Researcher: The target is an SHSP (small heat shock protein) domain-containing protein from the TACK group of archaea.

Its sequence, possibly a single domain: MVDQIKLSMDIPGVEKKNLELKVSEKTVIVRASAVIGKRNVHYYRRIDLPVEIDPDSVKARLTAGVLEITARIKPRGFREVTVE

The starting antibody Fv: VH: EVQLVESGGGLVQPGGSLRLSCAASGFTISEYDIHWVRQAPGKGLEWVARILPQYGYRNYADSVKGRFTISADTSKNTAYLQMNSLRAEDTAVYYCARNDFYNLSGYLDYWGQGTLVTVSS VL: DIQMTQSPSSLSASVGDRVTITCRASQDIYQNLAWYQQKPGKAPKLLIYSGDSLQSGVPSRFSGSGSGTDFTLTISSLQPEDFATYYCQQDIGSPPTFGQGTKVEIK

The two are predicted to dock like this:
């Protein structure tokens, strides 16, 4: 079953309060920050998707410096229409 | 070892057709995004097309839209570029390249050696 | 489309020199920039991804910096095998676009 997509991103040192994730049907934007040692580290990444996703289905989890994102791929529906 | 090997290039007249192949080894193409990038003689790199083979999602540069079709056969671990209505401007070395799309990235980490397409009368 | 402009178009340098190549995007591309090296008759090879991250197997004399619109590739001590053409690429993907290239030649 390939009706879901799973994406990941390594963002070591980032706490959830310093992570912003925005999604649309066609775009994922990650903005995050951390302090590692004495350096300020910024993550600012955008990827335009070749598949359309359902933004309301998106779930995200940050574990051990890895951001994991799952989303359902938007169904490509045809509706049969009766001609009168 | 990750490898991509292009084939199918050659000499063709304007208006003709060619099909390029990109055979992958060392990875499963359904787990990646596959791109075609071309380079005209003495010129820079121009993106052509991409496919996400697991879902069949495709995109094309405006310069080739309607004339080129990207596809994949995951059972053969191979991507294809069908090129129709070829023009002199399509003369280039054609590379296939891999992007680890599922790692939220867009850069091309491995490239094939390229195959030359020459469109000339 | 996002235009990528490299500077200079070419340069001559000696082994051991510090070399700097710049890349400017026509709009904010965040950290979505990659650098590639291409030797004559060969395919491009990824050097730097995400603006400043070194690809595995690439010598540490290569480094990248920048974000937003202005990016730099630096070779700290040029080696004979570094004479090549270098390309930047924005990898947001709408569509992906490349700089016109910078040729680094032996002096």
């Amino acid at each position: 079953m390939v009706d879901q997509i799973k994406l990941s991103m390594d963002i070591p040192g980032v706490e959830k309060k310093n992570l912003e994730l925005k999604v649309s049907e066609k775009t994922v934007i990650v903005r995050a920050s951390a302090v590692i040692g004495k350096r300020n580290v910024h993550y600012y990444r955008r990827i335009d998707l070749p598949v359309e996703i359902d933004p309301d289905s998106v779930k995200a989890r940050l574990t051990a410096g890895v951001l994991e994102i799952t989303a359902r791929i938007k169904p490509r529906g045809f509706r049969e229409v009766t001609v009168e | 070892e990750v490898q991509l090997v292009e084939s199918g290039g050659g000499l063709v007249q304007p208006g003709g057709s060619l099909r390029l192949s990109c055979a992958a080894s060392g990875f499963t193409i359904s787990e990646y995004d596959i791109h075609w990038v071309r380079q005209a003689p003495g010129k820079g790199l121009e993106w052509v097309a991409r496919i996400l083979p697991q879902y069949g999602y495709r995109n094309y540069a405006d310069s080739v839209k309607g004339r080129f079709t990207i596809s994949a056969d995951t059972s053969k671990n191979t991507a294809y570029l069908q090129m129709n209505s070829l023009r002199a401007e399509d003369t280039a070395v054609y590379y296939c390249a891999r992007n680890d799309f599922y790692n939220l990235s867009g850069y091309l980490d491995y490239w094939g050696q390229g195959t030359l397409v020459t469109v000339s009368s | 489309d996002i235009q990528m402009t490299q500077s200079p178009s070419s340069l001559s340098a000696s082994v051991g020199d510090r070399v700097t190549i710049t890349c400017r995007a026509s709009q904010d591309i965040y950290q979505n920039l990659a650098w590639y090296q291409q030797k004559p008759g060969k395919a491009p090879k990824l050097l730097i991804y995400s603006g400043d991250s070194l690809q595995s197997g690439v010598p540490s004399r290569f480094s990248g910096s920048g974000s937003g619109t202005d990016f730099t590739l630096t070779i700290s001590s040029l080696q004979p095998e570094d004479f090549a053409t270098y390309y930047c690429q924005q990898d947001i993907g709408s569509p992906p676009t490349f700089g016109q290239g910078t040729k680094v030649e032996i002096k």

Where do they meet?

Modeller: Mainly along target strands around Ile5 to Met9 and His42 to Asp48, and the loop holding Pro50 and Val51. Antibody residues carry H: or L: for heavy or light chain, target residues have no prefix, and each chain is numbered sequentially. All structures here are predicted, and the binding outcomes are computed from them, not measured.

Researcher: What does the first step, H:Tyr57Trp with L:Ser53Thr, do?

Modeller: Computed binding goes up, and both enter the working design, the baseline for the next step. In CDR-H2, tyrosine lies against Pro50 and Val51, while tryptophan covers Asp48, Leu49 and Pro50 in a shifted pose. Position L:53 has no stable contact either way, but the paired change cannot assign credit.

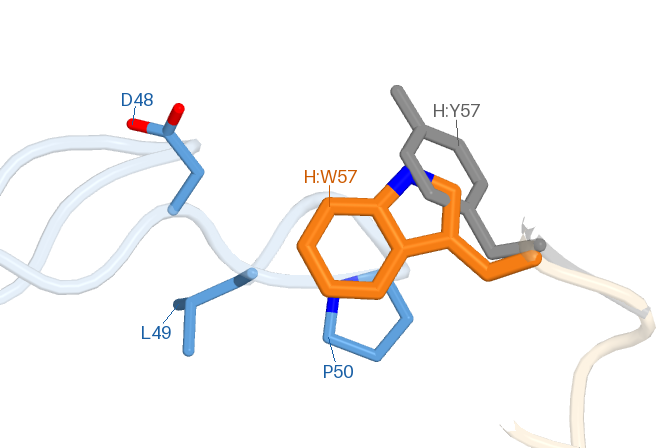
H:Tyr57Trp beside Asp48, Leu49 and Pro50, with the old side chain gray, the new orange and target residues blue. Each close-up shows one of several predicted models, with close polar atoms joined by dashes; only those that persist from model to model count as bonds in the text.

Researcher: And H:Phe101Tyr with L:Tyr30Val?

Modeller: A large predicted loss, so neither stays. H:Phe101 rests on Ile47 and Pro50, and L:Tyr30 on His42 and Tyr44. The variant cannot be placed reliably, so a buried hydroxyl or a missing ring is only a possible cause.

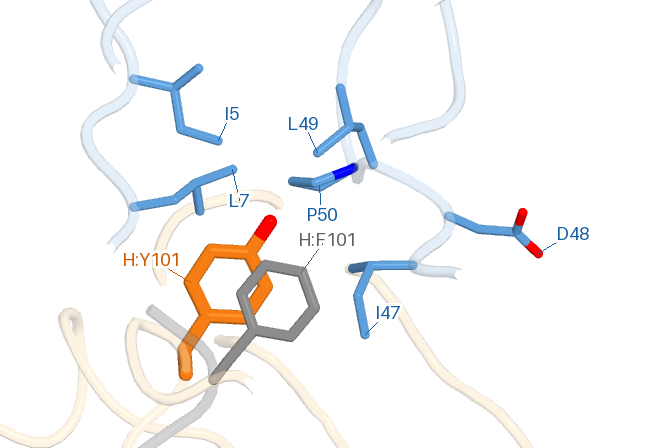
H:Phe101Tyr overlaid on the earlier pose, near Ile47 and Pro50.

Researcher: What about H:Leu104Phe?

Modeller: Computed binding goes down, and leucine remains. This CDR-H3 residue sits against Leu7, Ser8, Met9 and Ile47. Phenylalanine reaches further, to Val28, Val30 and Ile69, but loses the backbone hydrogen bond with Ser8. The rigid ring may fit this hydrophobic pocket poorly despite touching more of it.

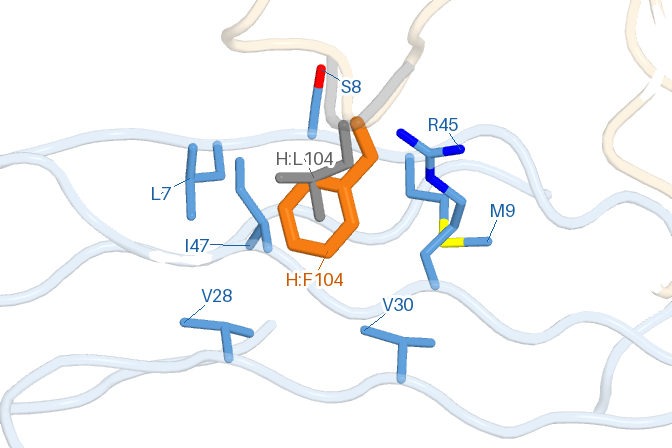
H:Leu104Phe among Leu7, Met9, Val28, Val30 and Ile47.

Researcher: And H:Leu104Met?

Modeller: A predicted gain, and it is kept. Methionine has leucine's neighbours and the same hydrogen bonds from its backbone to Ser8 and Arg45. Contacts alone don't explain the difference; perhaps a flexible, unbranched chain settles in more easily.

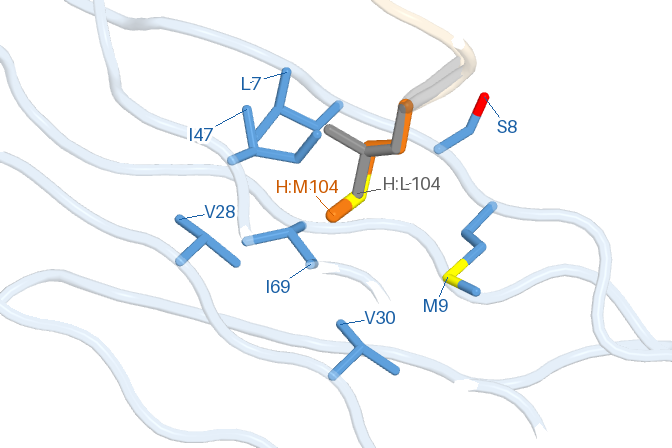
H:Leu104Met among Leu7, Ser8, Met9 and Ile47.

Researcher: How does H:Trp57Phe fare?

Modeller: It lowers computed binding, so tryptophan stays. The smaller ring keeps Pro50 but trades Asp48 and Leu49 for Val51, Ile73 and Arg76. The antibody shifts, taking H:Leu52 and H:Tyr55 off Pro50, which may be the cost.

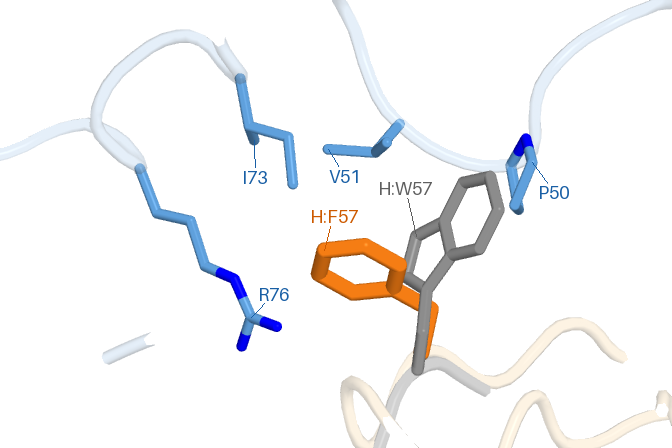
H:Trp57Phe with Pro50, Val51, Ile73 and Arg76.

Researcher: What follows from H:Tyr55Arg with H:Ser105Asn?

Modeller: Computed binding goes down sharply, and both are dropped. Tyrosine covers Pro50 and Val51, whereas arginine only grazes Glu20 in an altered pose. Position H:105 swaps a faint contact with Arg45 for one with Arg46. A charged chain plausibly suits that nonpolar loop poorly, though either substitution could contribute.

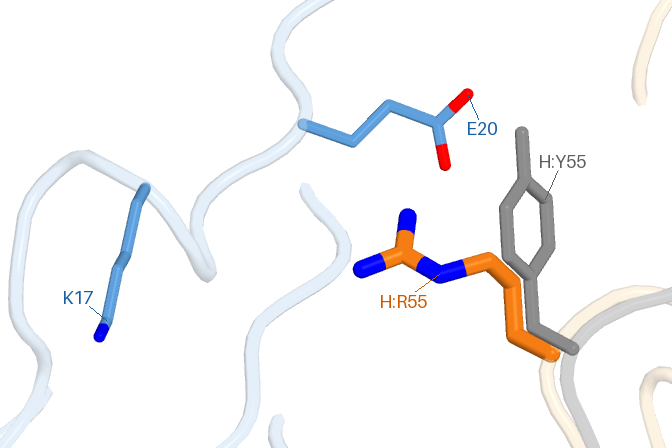
H:Tyr55Arg with Lys17 and Glu20.

Researcher: And H:Tyr55Ala with L:Asp91Tyr?

Modeller: The predicted loss is large, leaving the working design unchanged. Alanine reaches Pro50 but not Val51. In CDR-L3, tyrosine preserves the backbone hydrogen bond to Arg45 but, being neutral, loses aspartate's salt bridge to it. Both lost interactions may matter.

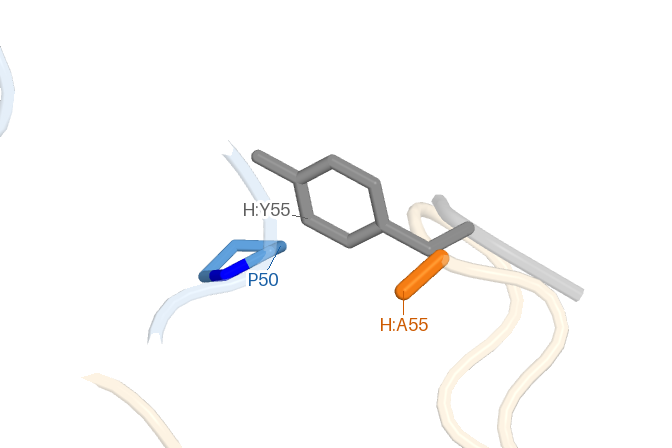
H:Tyr55Ala beside Pro50.

Researcher: What about L:Asn32Trp with L:Ile92His?

Modeller: Computed binding holds about level, and neither is adopted. Tryptophan retains the hydrogen bond to Tyr44's backbone and replaces the one to Arg45 with packing against Arg45 and Met9. Histidine leans on Tyr44 as isoleucine does. New packing may offset the losses, which include the bond between H:Met104 and Ser8.

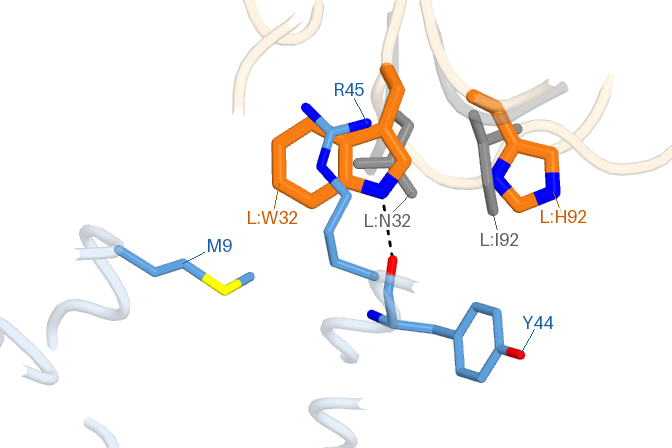
L:Asn32Trp and L:Ile92His with Met9, Tyr44 and Arg45.

Researcher: Next, H:Tyr55Gln with H:Tyr102Ser?

Modeller: Computed binding falls steeply, so both tyrosines stay. The step removes the H:55 ring from Pro50 and Val51 and the H:102 ring from Ile5. Polar replacements probably cover these nonpolar surfaces badly, but there is no trustworthy pose to show it.

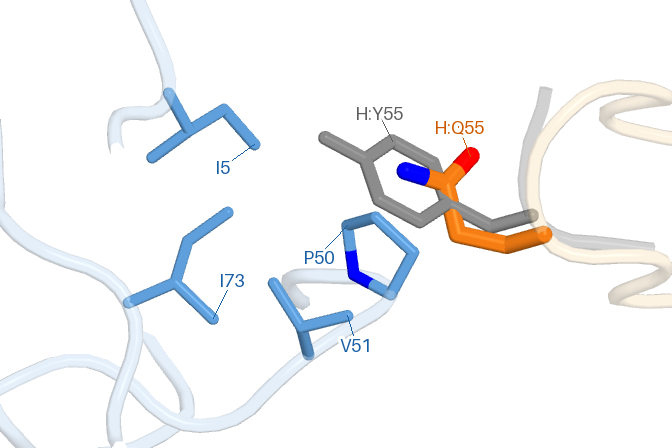
H:Tyr55Gln overlaid on the earlier pose, near Pro50, Val51 and Ile73.

Researcher: What does L:Gln31Trp do?

Modeller: It brings a predicted loss and is set aside. This CDR-L1 position moves its contact from Val41 to His42, while H:Phe101 leaves Ile47 and H:Met104 loses its Ser8 hydrogen bond. The bulk may disturb how CDR-H3 sits.

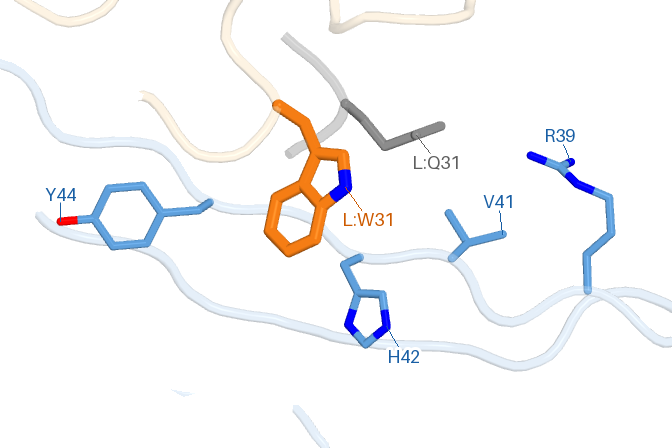
L:Gln31Trp near Val41 and His42.

Researcher: And H:Met104Leu with L:Ser94Thr?

Modeller: Computed binding goes down; neither is kept. Leucine makes the same contacts as methionine, and L:94 has no lasting contact before or after. That agrees with the earlier preference for methionine, although threonine could play a part.

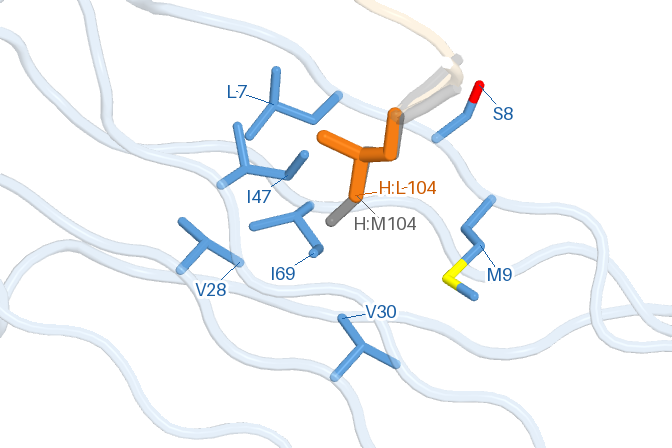
H:Met104Leu among Leu7, Met9 and Ile47.

Researcher: How about H:Gly56Asp with L:Gln31Leu?

Modeller: The pair gives a predicted gain and joins the working design. Leucine lies against Tyr43, where glutamine meets Val41, and H:56 has no consistent target contact in either form. Nonpolar packing on Tyr43 may outweigh losing H:Met104's hydrogen bond to Ser8 and L:Asp52's salt bridge with Arg39, but the substitutions' effects aren't separable.

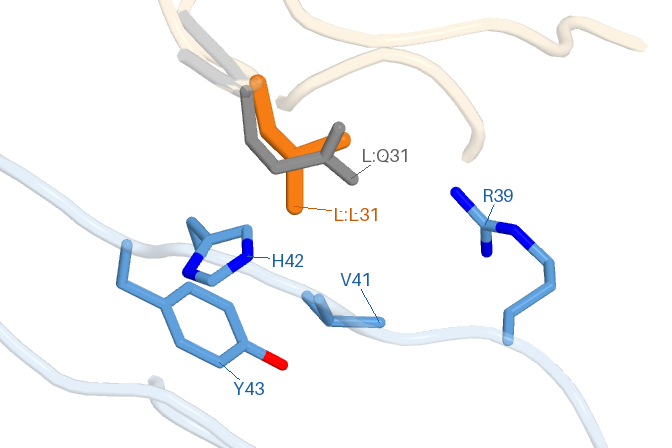
L:Gln31Leu with Arg39, Val41 and Tyr43.

Researcher: What happens with H:Trp57Tyr?

Modeller: Computed binding is essentially unchanged, and tryptophan is retained. Tyrosine keeps Pro50 and gives up Asp48 and Leu49, while H:Phe101 picks up Leu7. Tryptophan's wider reach therefore seems dispensable in this background.

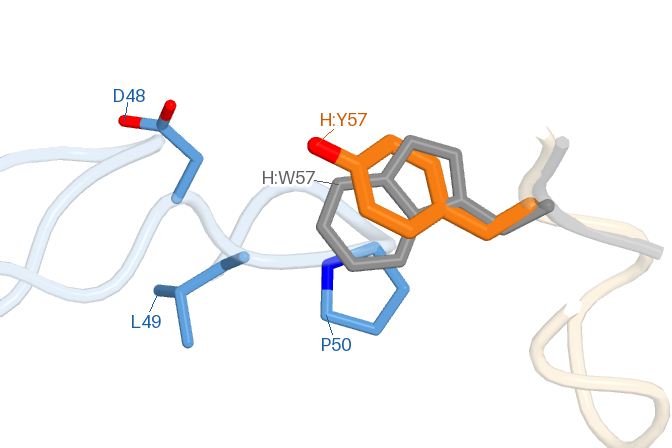
H:Trp57Tyr beside Asp48, Leu49 and Pro50.

Researcher: And H:Gln54Ile with H:Tyr102Val?

Modeller: A large predicted loss rules out the pair. Position H:54 only brushes Val2 either way. Valine keeps the backbone pairing with Ser8 but contacts Leu7 instead of Ile5, and H:Met104 leaves Met9. This suggests, without isolating it, that the H:102 ring matters as well as its backbone.

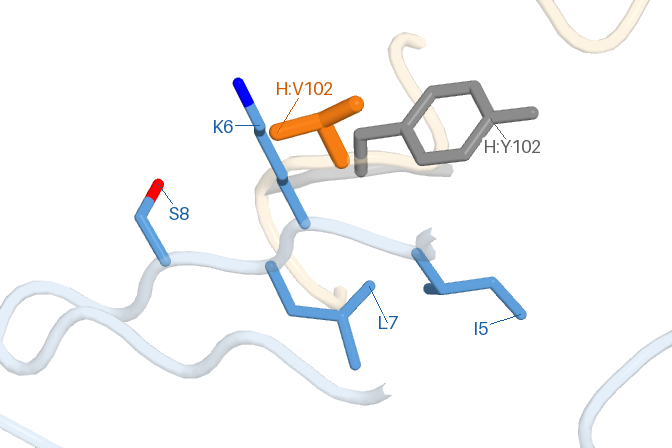
H:Tyr102Val along Ile5, Lys6, Leu7 and Ser8.

Researcher: What of H:Gln54Tyr with L:Leu31Thr?

Modeller: Computed binding goes far down, and both are discarded. Position H:54 still just skims Val2, while threonine exchanges packing on Tyr43 for a hydrogen bond to Tyr44's backbone. The pose moves, drawing H:Tyr55 from Pro50 and Val51 toward Val2 and Gln4. The new contacts apparently don't compensate.

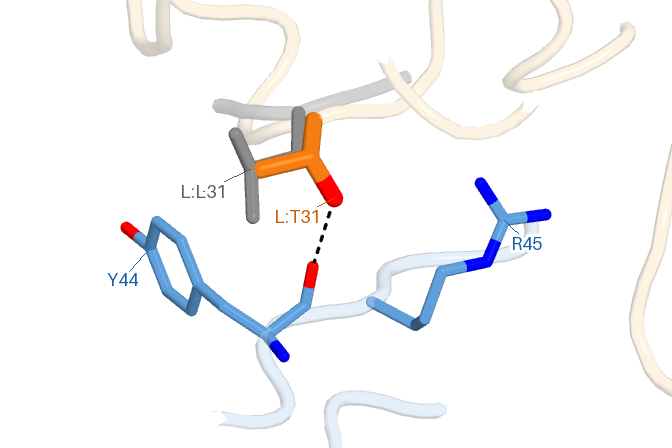
L:Leu31Thr with Tyr44 and Arg45.

Researcher: And L:Asn32Tyr?

Modeller: Predicted binding stays much the same, so asparagine remains. Tyrosine keeps the bond to Tyr44's backbone, loses the one to Arg45 and lies against both residues, while L:Ile92 leaves Tyr44. As with tryptophan here, it looks like an even trade.

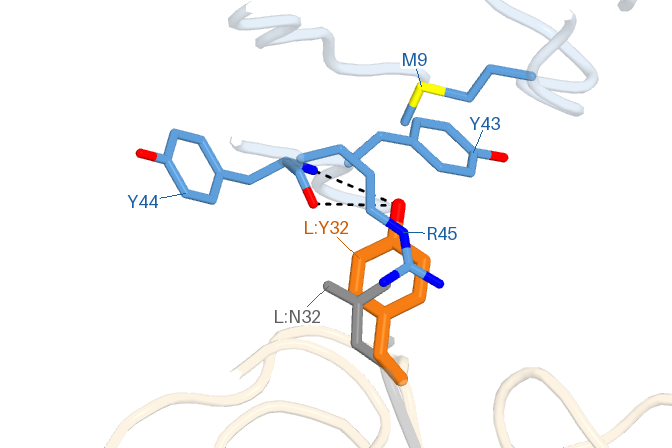
L:Asn32Tyr near Tyr44 and Arg45.

Researcher: Which design comes out best overall?

Modeller: The one carrying H:Gly56Asp, H:Tyr57Trp, H:Leu104Met, L:Gln31Leu and L:Ser53Thr. Its computed binding is far above the starting design's, and its interface is confidently predicted.

Its sequence: VH: EVQLVESGGGLVQPGGSLRLSCAASGFTISEYDIHWVRQAPGKGLEWVARILPQYDWRNYADSVKGRFTISADTSKNTAYLQMNSLRAEDTAVYYCARNDFYNMSGYLDYWGQGTLVTVSS VL: DIQMTQSPSSLSASVGDRVTITCRASQDIYLNLAWYQQKPGKAPKLLIYSGDTLQSGVPSRFSGSGSGTDFTLTISSLQPEDFATYYCQQDIGSPPTFGQGTKVEIK

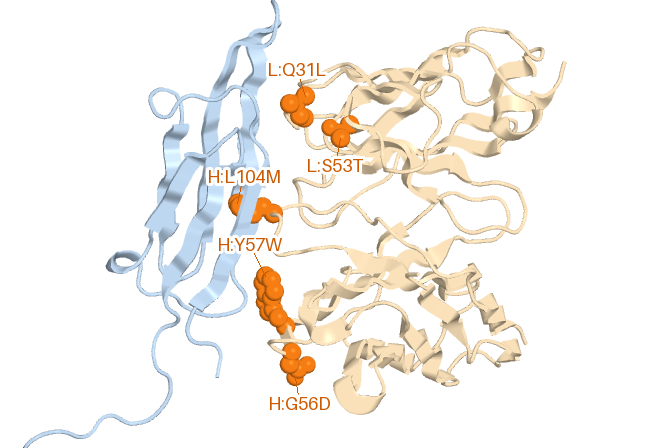
The final complex, with the target pale blue, the antibody pale orange and changed side chains as orange spheres.

Researcher: What does this target want from a binder?

Modeller: The predictions favor aromatic cover around Pro50: tyrosine at H:55, tryptophan or tyrosine at H:57, and phenylalanine at H:101. They favor H:Tyr102 against Ile5, its backbone paired with Ser8, and flexible methionine at H:104 among Leu7, Met9 and Ile47. That methionine is the only predicted gain traced to a single substitution.

In the light chain, the favored design sets L:Tyr30 against His42 and Tyr44, nonpolar L:Leu31 against Tyr43, and acidic L:Asp91 against Arg45. Position L:32 tolerates asparagine or a large aromatic that keeps the hydrogen bond to Tyr44's backbone.

The predictions argue against phenylalanine at H:57 or H:104 and tryptophan at L:31. They also discourage replacing H:Tyr55, H:Phe101, H:Tyr102, L:Tyr30 or L:Asp91, though that evidence comes entirely from paired substitutions.